The target is a DUF768 domain-containing protein from an unclassified Mesorhizobium.

Target sequence: MTLREKVFENLQHAKENGDFEPGGFLHGETVEQLADDMVAYAADVEDEDPKDLIPHIQAWLDQEGIQIK

Starting nanobody, numbered sequentially like the target: QVQLVESGGGLVQAGGSLRLSCAASGSTFPLNLMGWYRQAPGKQRDFLAVIRWGGSTNYADSVKGRFTISRDNAKNTAYLQMNSLKVEDTAVYYCAAVQYFRDYRHYWGQGTQVTVSS

In silico complex, binder last:
Amino acid sequence: MTLREKVFENLQHAKENGDFEPGGFLHGETVEQLADDMVAYAADVEDEDPKDLIPHIQAWLDQEGIQIK
Amino acid sequence: QVQLVESGGGLVQAGGSLRLSCAASGSTFPLNLMGWYRQAPGKQRDFLAVIRWGGSTNYADSVKGRFTISRDNAKNTAYLQMNSLKVEDTAVYYCAAVQYFRDYRHYWGQGTQVTVSS
Repeated sequence: MTLREKVFENLQHAKENGDFEPGGFLHGETVEQLADDMVAYAADVEDEDPKDLIPHIQAWLDQEGIQIK
Repeated sequence: QVQLVESGGGLVQAGGSLRLSCAASGSTFPLNLMGWYRQAPGKQRDFLAVIRWGGSTNYADSVKGRFTISRDNAKNTAYLQMNSLKVEDTAVYYCAAVQYFRDYRHYWGQGTQVTVSS
């Protein structure tokens, strides 16, 4: 499983646990903050820049119907 | 295995202040998010505040301006400063944390009672 695949698996789990809903941990984040949260340690280990994931994370949010800042 | 232990709860008069602490142990990696929830008897658990590893925060409208969350990453500890306490703030206060590194994990403390008397 690639690092990028793991990040999106974690995003799916966060959705399933209600983290994006009002009162959830990720409610009120910008897509930039979300990218940082999901890849901070992975980027350090895998040399991946969180900004490269932002368009992909935004596309996933749009696909799932998730509204954030 | 990560354990969260809350402290600082107790009895306080309305208008008073309390500071809660949440010490995390057993993690070799920083916890991405740490936060506070509360639950009064017969009610659902309510979100209060979250602080991210980088220091940015978000608050529930009901506590904005009265409660402040902070964290000390070196101690792996989060704090909740509660000012201008009201009787309706009476609840069990739970620390929570989320780790997104490699595996998605939620952690919860056992809770600390806060009782605000008039």

All structures and binding changes here are computational predictions, not measurements.

## Two arginines

What happens when the binder takes R52L in CDR2 and R102K in CDR3? The mutant ranks lower than the starting design, which remains the current lead. One swap removes a positive charge and the other keeps it, but neither design settles into a reliable pose, so contacts cannot explain the drop.

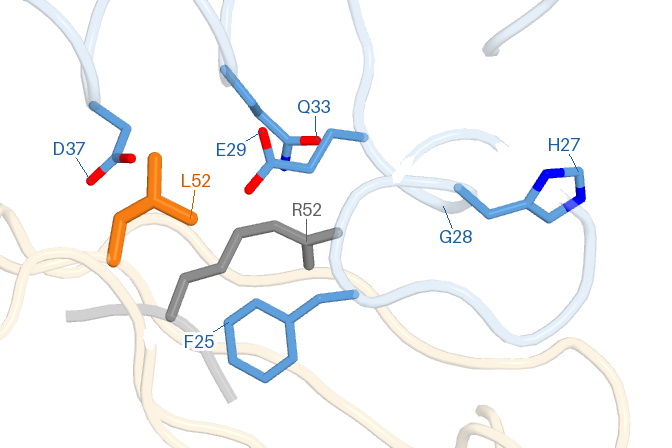
R52L near target F25, E29 and D37, with the old side chain gray, the new one orange and target residues blue. In every panel, a dashed line is a polar contact in that particular model; a bond that most other predictions lack is treated as absent in the text.

## An isomer and a hydroxyl

How does the binder respond to L33I in CDR1 with Y100F in CDR3? Computed binding goes up, and both swaps enter the current lead.

A credible pose now appears. Binder F100 rests against target D37 and M38 and hydrogen-bonds through its backbone to N10, while I33 grazes target F25, L26, E29 and D37. Losing the hydroxyl may make the ring easier to bury, though either swap could be responsible.

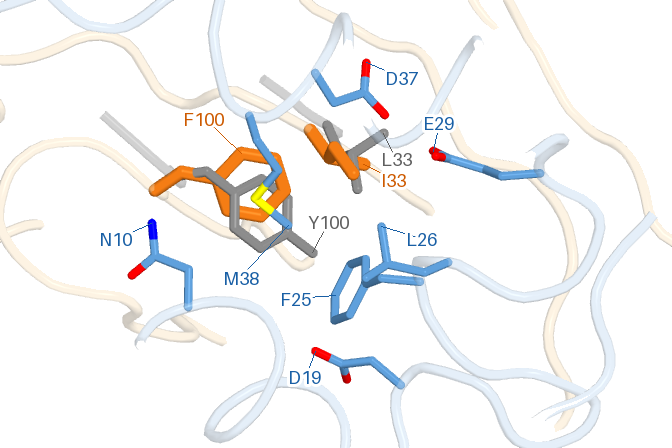
Y100F and L33I with target N10, F25, L26, D37 and M38.

## A ring in place of glycine

Does G55Y in CDR2 make a difference? It is predicted to be neutral and is not kept. Neither glycine nor tyrosine makes lasting contact with the target, so the added ring probably has nothing to grip.

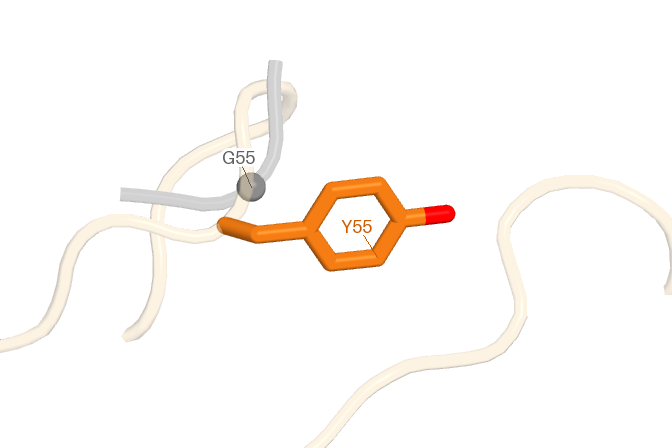
G55Y, with no target residue close enough to draw.

## Histidine to glutamine

What about H106Q in CDR3? The calculation favors it, and this mutant becomes the current lead.

Histidine lies against target N17, D19 and F25 and hydrogen-bonds to D19. Glutamine keeps that bond and the F25 contact. Elsewhere, binder N32 gains a hydrogen bond to the backbone of target D37, and binder Y104 leaves target N10. The flexible amide may serve D19 while letting the other loops settle better.

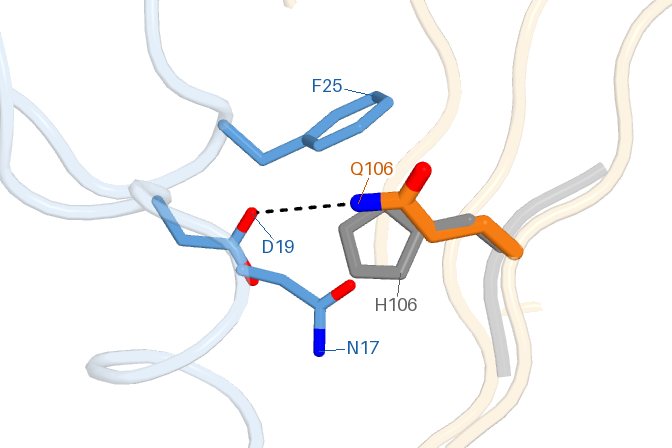
H106Q with target N17, D19 and F25.

## Positions 33 and 104

How does I33L in CDR1 fare alongside Y104F in CDR3? The pair ranks far lower and is dropped.

In the current lead, I33 sits on target F25 and L26, while Y104 covers target H13, A14, N17 and D19 and hydrogen-bonds to D19. The mutant has no dependable pose. Phenylalanine lacks the hydroxyl for that bond, a plausible cause, but the return to leucine may also contribute.

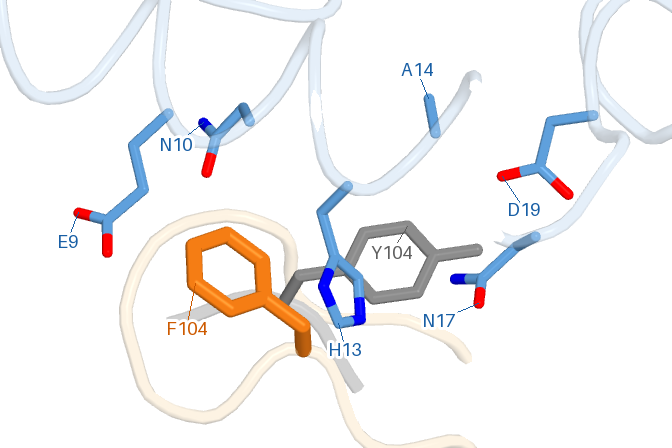
Y104F with target H13, A14, N17 and D19.

## A larger residue at 97

What does A97I in CDR3 do? It is expected to reduce affinity, so alanine stays.

Both residues only brush target F25. Binder L31 gains contact with target A40 and Y41, but P30 loses Y41 and N32 loses its bond to the target D37 backbone. The extra bulk seems to shift CDR1 without adding useful packing of its own.

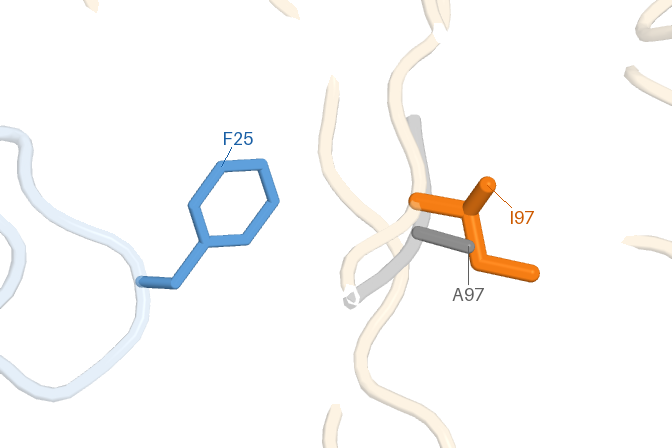
A97I beside target F25.

## Positions 52 and 98

And if R52Y in CDR2 comes with V98A in CDR3? Computed binding falls sharply, and the current lead stands.

Binder R52 forms salt bridges with target E29 and D37, and V98 presses on target F25. After the swaps, no clear pose remains. Tyrosine may be awkward among these acids, and alanine offers F25 less surface, but the two effects cannot be separated.

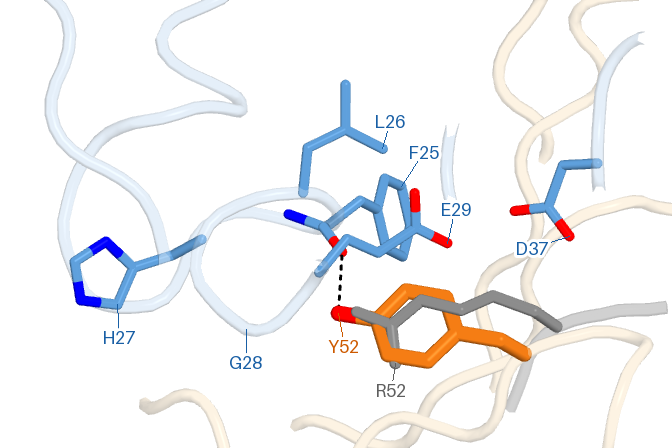
R52Y with target F25, E29 and D37.

## A charge at 101

How does F101R in CDR3 compare? It is disfavored by the calculation and set aside.

Like phenylalanine, arginine lies against target Y41, and it adds a salt bridge to target D44. Meanwhile, binder I33 loses contact with target F25. An exposed salt bridge pays a price for displacing water, and may not make up for an aromatic partner and the lost packing.

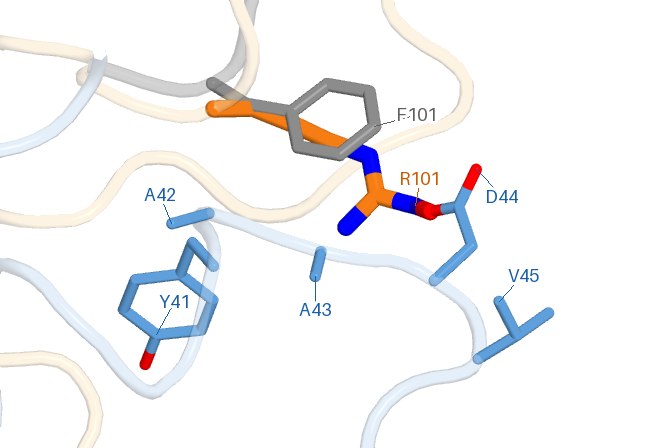
F101R with target Y41, A42 and D44.

## Two swaps in CDR3

What follows from R102D with Y104Q? The combination is predicted to be deleterious and is not carried forward.

Binder position 102 loses its backbone hydrogen bond to target K6, and Q104 holds none of tyrosine's contacts around target H13 and D19. Binder F101 picks up target K6, while P30 leaves Y41. The missing ring is a likely cause, although it is not tested alone.

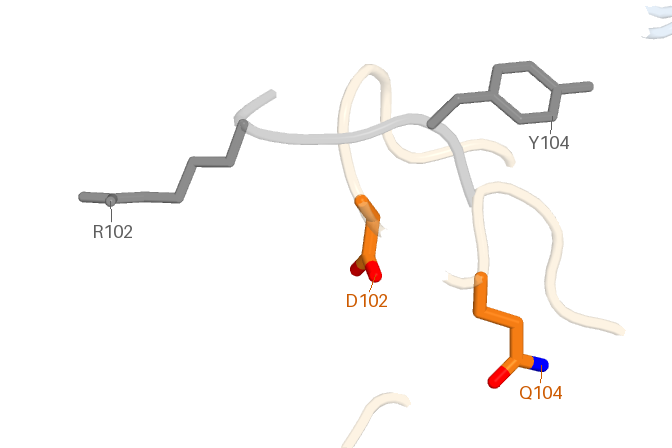
Y104Q and R102D, with the old binder laid onto the new pose and no target residue close enough to draw.

## Positions 53 and 102

What if R102D in CDR3 is paired with W53L in CDR2? This mutant ranks higher, and the current lead takes both swaps.

Binder L53 keeps tryptophan's contact with target Y41 and adds A40. D102 retains the backbone bond to target K6, and its negative charge may suit that lysine. Binder R52 trades its salt bridge with target D37 for a bond to the H27 backbone. Neither swap can take sole credit, but D102 is evidently tolerated here, which points further to Y104Q in the previous mutant.

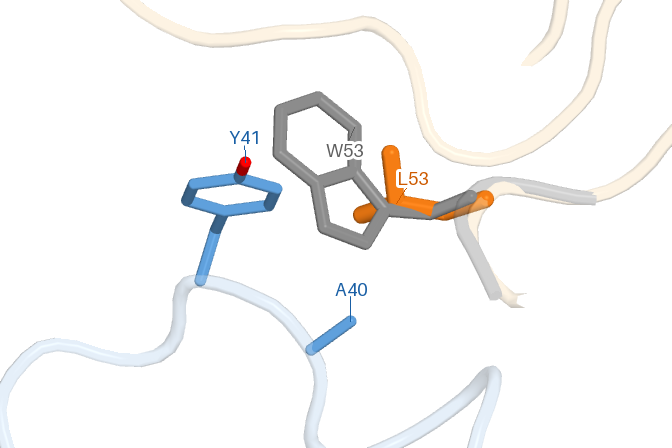
W53L with target A40 and Y41.

## Moving a proline

How do P30A in CDR1 and V98P in CDR3 play out? They are strongly disfavored by the calculation, and both are discarded.

A30 gives up proline's contact with target Y41, while P98 still meets target F25. Binder N32, I33 and F100 gain contacts with Y41, but I33 loses target L26, and V50 and R52 lose F25. Proline constrains the backbone, so these swaps may reshape the loops at the expense of the F25 patch.

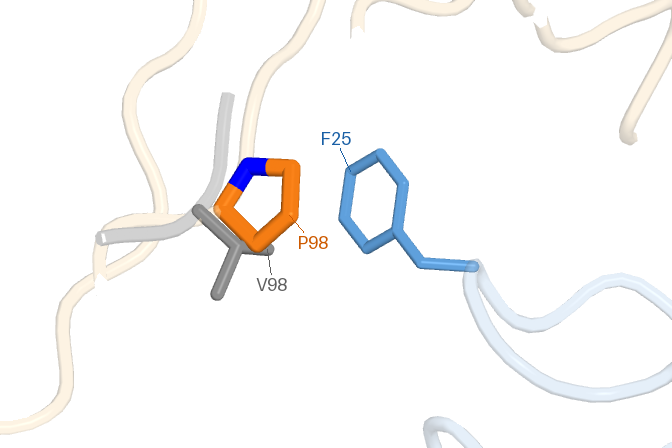
V98P beside target F25.

## An acid and an indole

Where does N32D in CDR1 with Y104W in CDR3 lead? It is expected to reduce affinity greatly, leaving the current lead unchanged.

The pose becomes uncertain. Binder N32 hydrogen-bonds to the target D37 backbone, and aspartate would both remove a side-chain donor and bring like charges together. Tryptophan is bulkier than Y104 and lacks its hydroxyl for target D19. Either could be at fault.

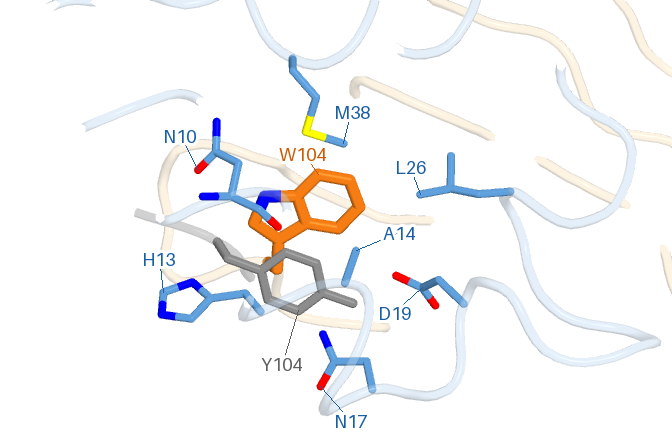
Y104W with target H13, A14, N17 and D19.

## Arginine to asparagine

What does R52N in CDR2 do on its own? It is predicted to be beneficial and joins the current lead.

Arginine bonds to the backbone of target F25 and H27, touches D37 and forms a salt bridge with E29. Asparagine replaces all this with a hydrogen bond to D37. Binder S56 gains a bond to target Q33, while F100 loses packing against N10. A compact polar residue may fit best here, offering what the earlier leucine and tyrosine could not.

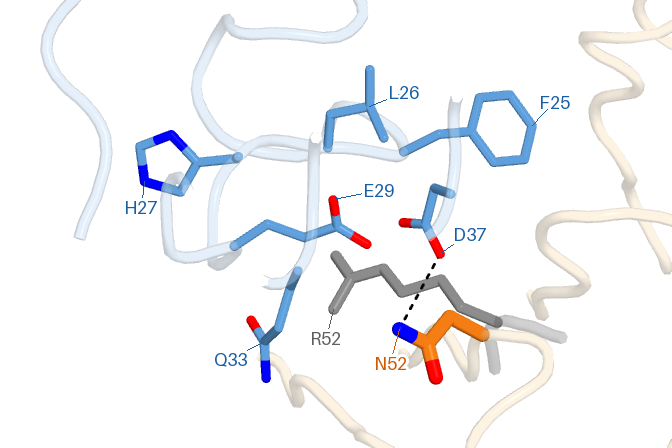
R52N with target E29, Q33 and D37.

## Two swaps in CDR1

Do L31P and I33T change the picture? Computed binding holds about level, and neither is adopted.

Binder position 31 has no persistent target contact either way. T33 keeps target F25 but loses L26, and binder P30 exchanges packing on target Y41 for a backbone hydrogen bond. Threonine is branched like isoleucine, which may preserve enough of the fit.

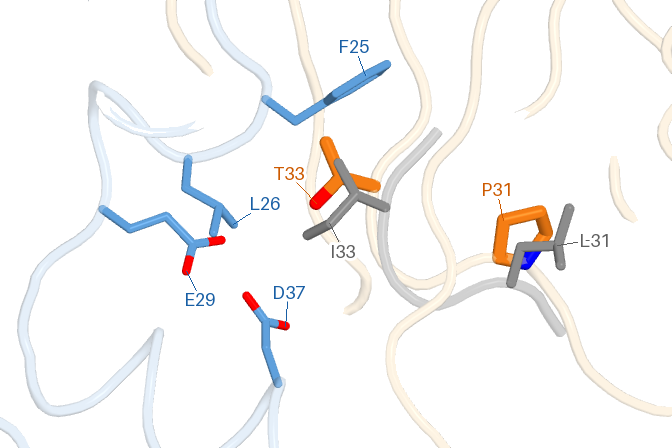
I33T and L31P with target F25, L26, E29 and D37.

## Two aspartates

What is the effect of A96D and F100D in CDR3? The mutant ranks much lower and goes no further.

Binder A96 normally meets target F25, and F100 lies on target L26, D37 and M38. With the aspartates, no convincing pose emerges. Burying charges against hydrophobic groups, close to an acid, is probably costly, though each swap's share is unknown.

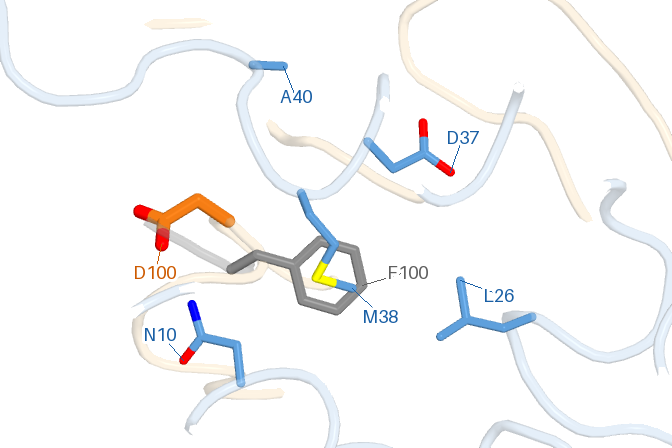
F100D with target L26, D37 and M38, the mutant laid onto the earlier design's pose.

## Two added hydroxyls

How about F29Y in CDR1 with D103S in CDR3? The ranking is essentially unchanged, and the current lead stays.

Binder Y29 rests on target Y41 as phenylalanine does. S103 gives up a salt bridge with target K6 and only skims K6 and N10. Binder P30 gains a backbone bond to Y41, and F100 regains packing on N10. The salt bridge may matter little, or these gains may offset it.

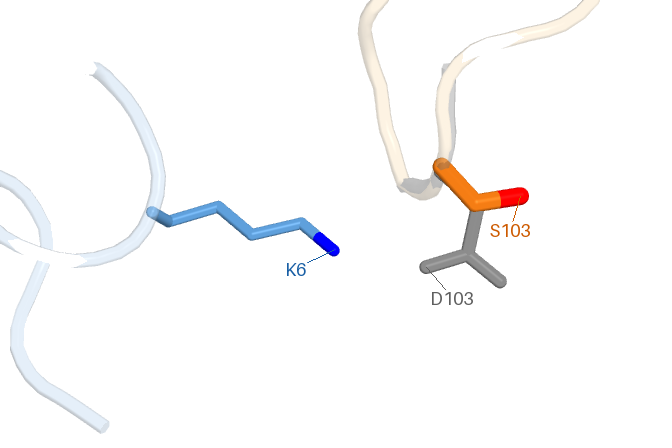
D103S beside target K6.

## Positions 30 and 104

What comes of P30V in CDR1 with Y104N in CDR3? The pair is predicted to be highly deleterious and is rejected.

V30 loses proline's contact with target Y41. N104 touches target N10 and H13 and bonds to the N10 backbone, but abandons A14, N17 and D19. Asparagine is probably too short to span that patch, though the lost proline may matter too.

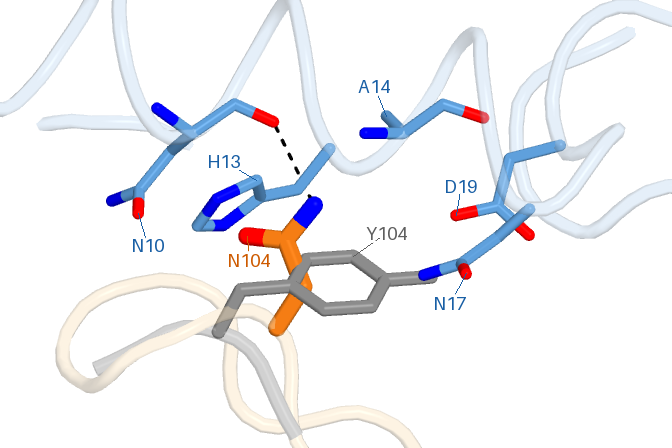
Y104N with target N10, H13, A14, N17 and D19.

## What this target wants

The best design carries L33I, R52N, W53L, Y100F, R102D and H106Q. It ranks far higher than the start, with moderate confidence in its predicted interface.

Final sequence: QVQLVESGGGLVQAGGSLRLSCAASGSTFPLNIMGWYRQAPGKQRDFLAVINLGGSTNYADSVKGRFTISRDNAKNTAYLQMNSLKVEDTAVYYCAAVQFFDDYRQYWGQGTQVTVSS

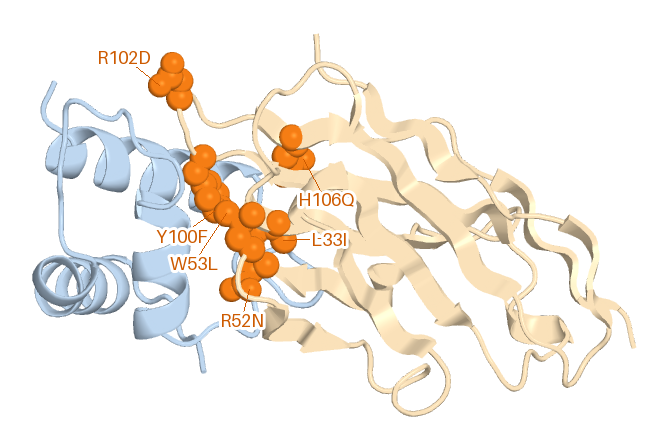
The final complex, with the target pale blue, the binder pale orange and side chains that differ from the start as orange spheres.

The predictions favor an uncharged, mostly hydrophobic surround for target F25, supplied by binder I33, V50, A96 and V98 with framework Y37 and W108. They also favor binder F100 against target L26 and M38, and binder F29, P30, L53 and F101 around target Y41.

Near the target's acids, neutral hydrogen-bonding residues do well: binder N32 and N52 at D37, and Y104 and Q106 at D19. Every mutant replacing Y104 ranks lower, although each carries a second swap. Binder D102 and D103 meet target K6, but the salt bridge from D103 appears dispensable, and positions 31 and 55 seem permissive.

The calculations argue against charges in the hydrophobic patches, extra bulk at binder position 97, replacing binder P30 or Y104, and giving up aromatic packing for a salt bridge.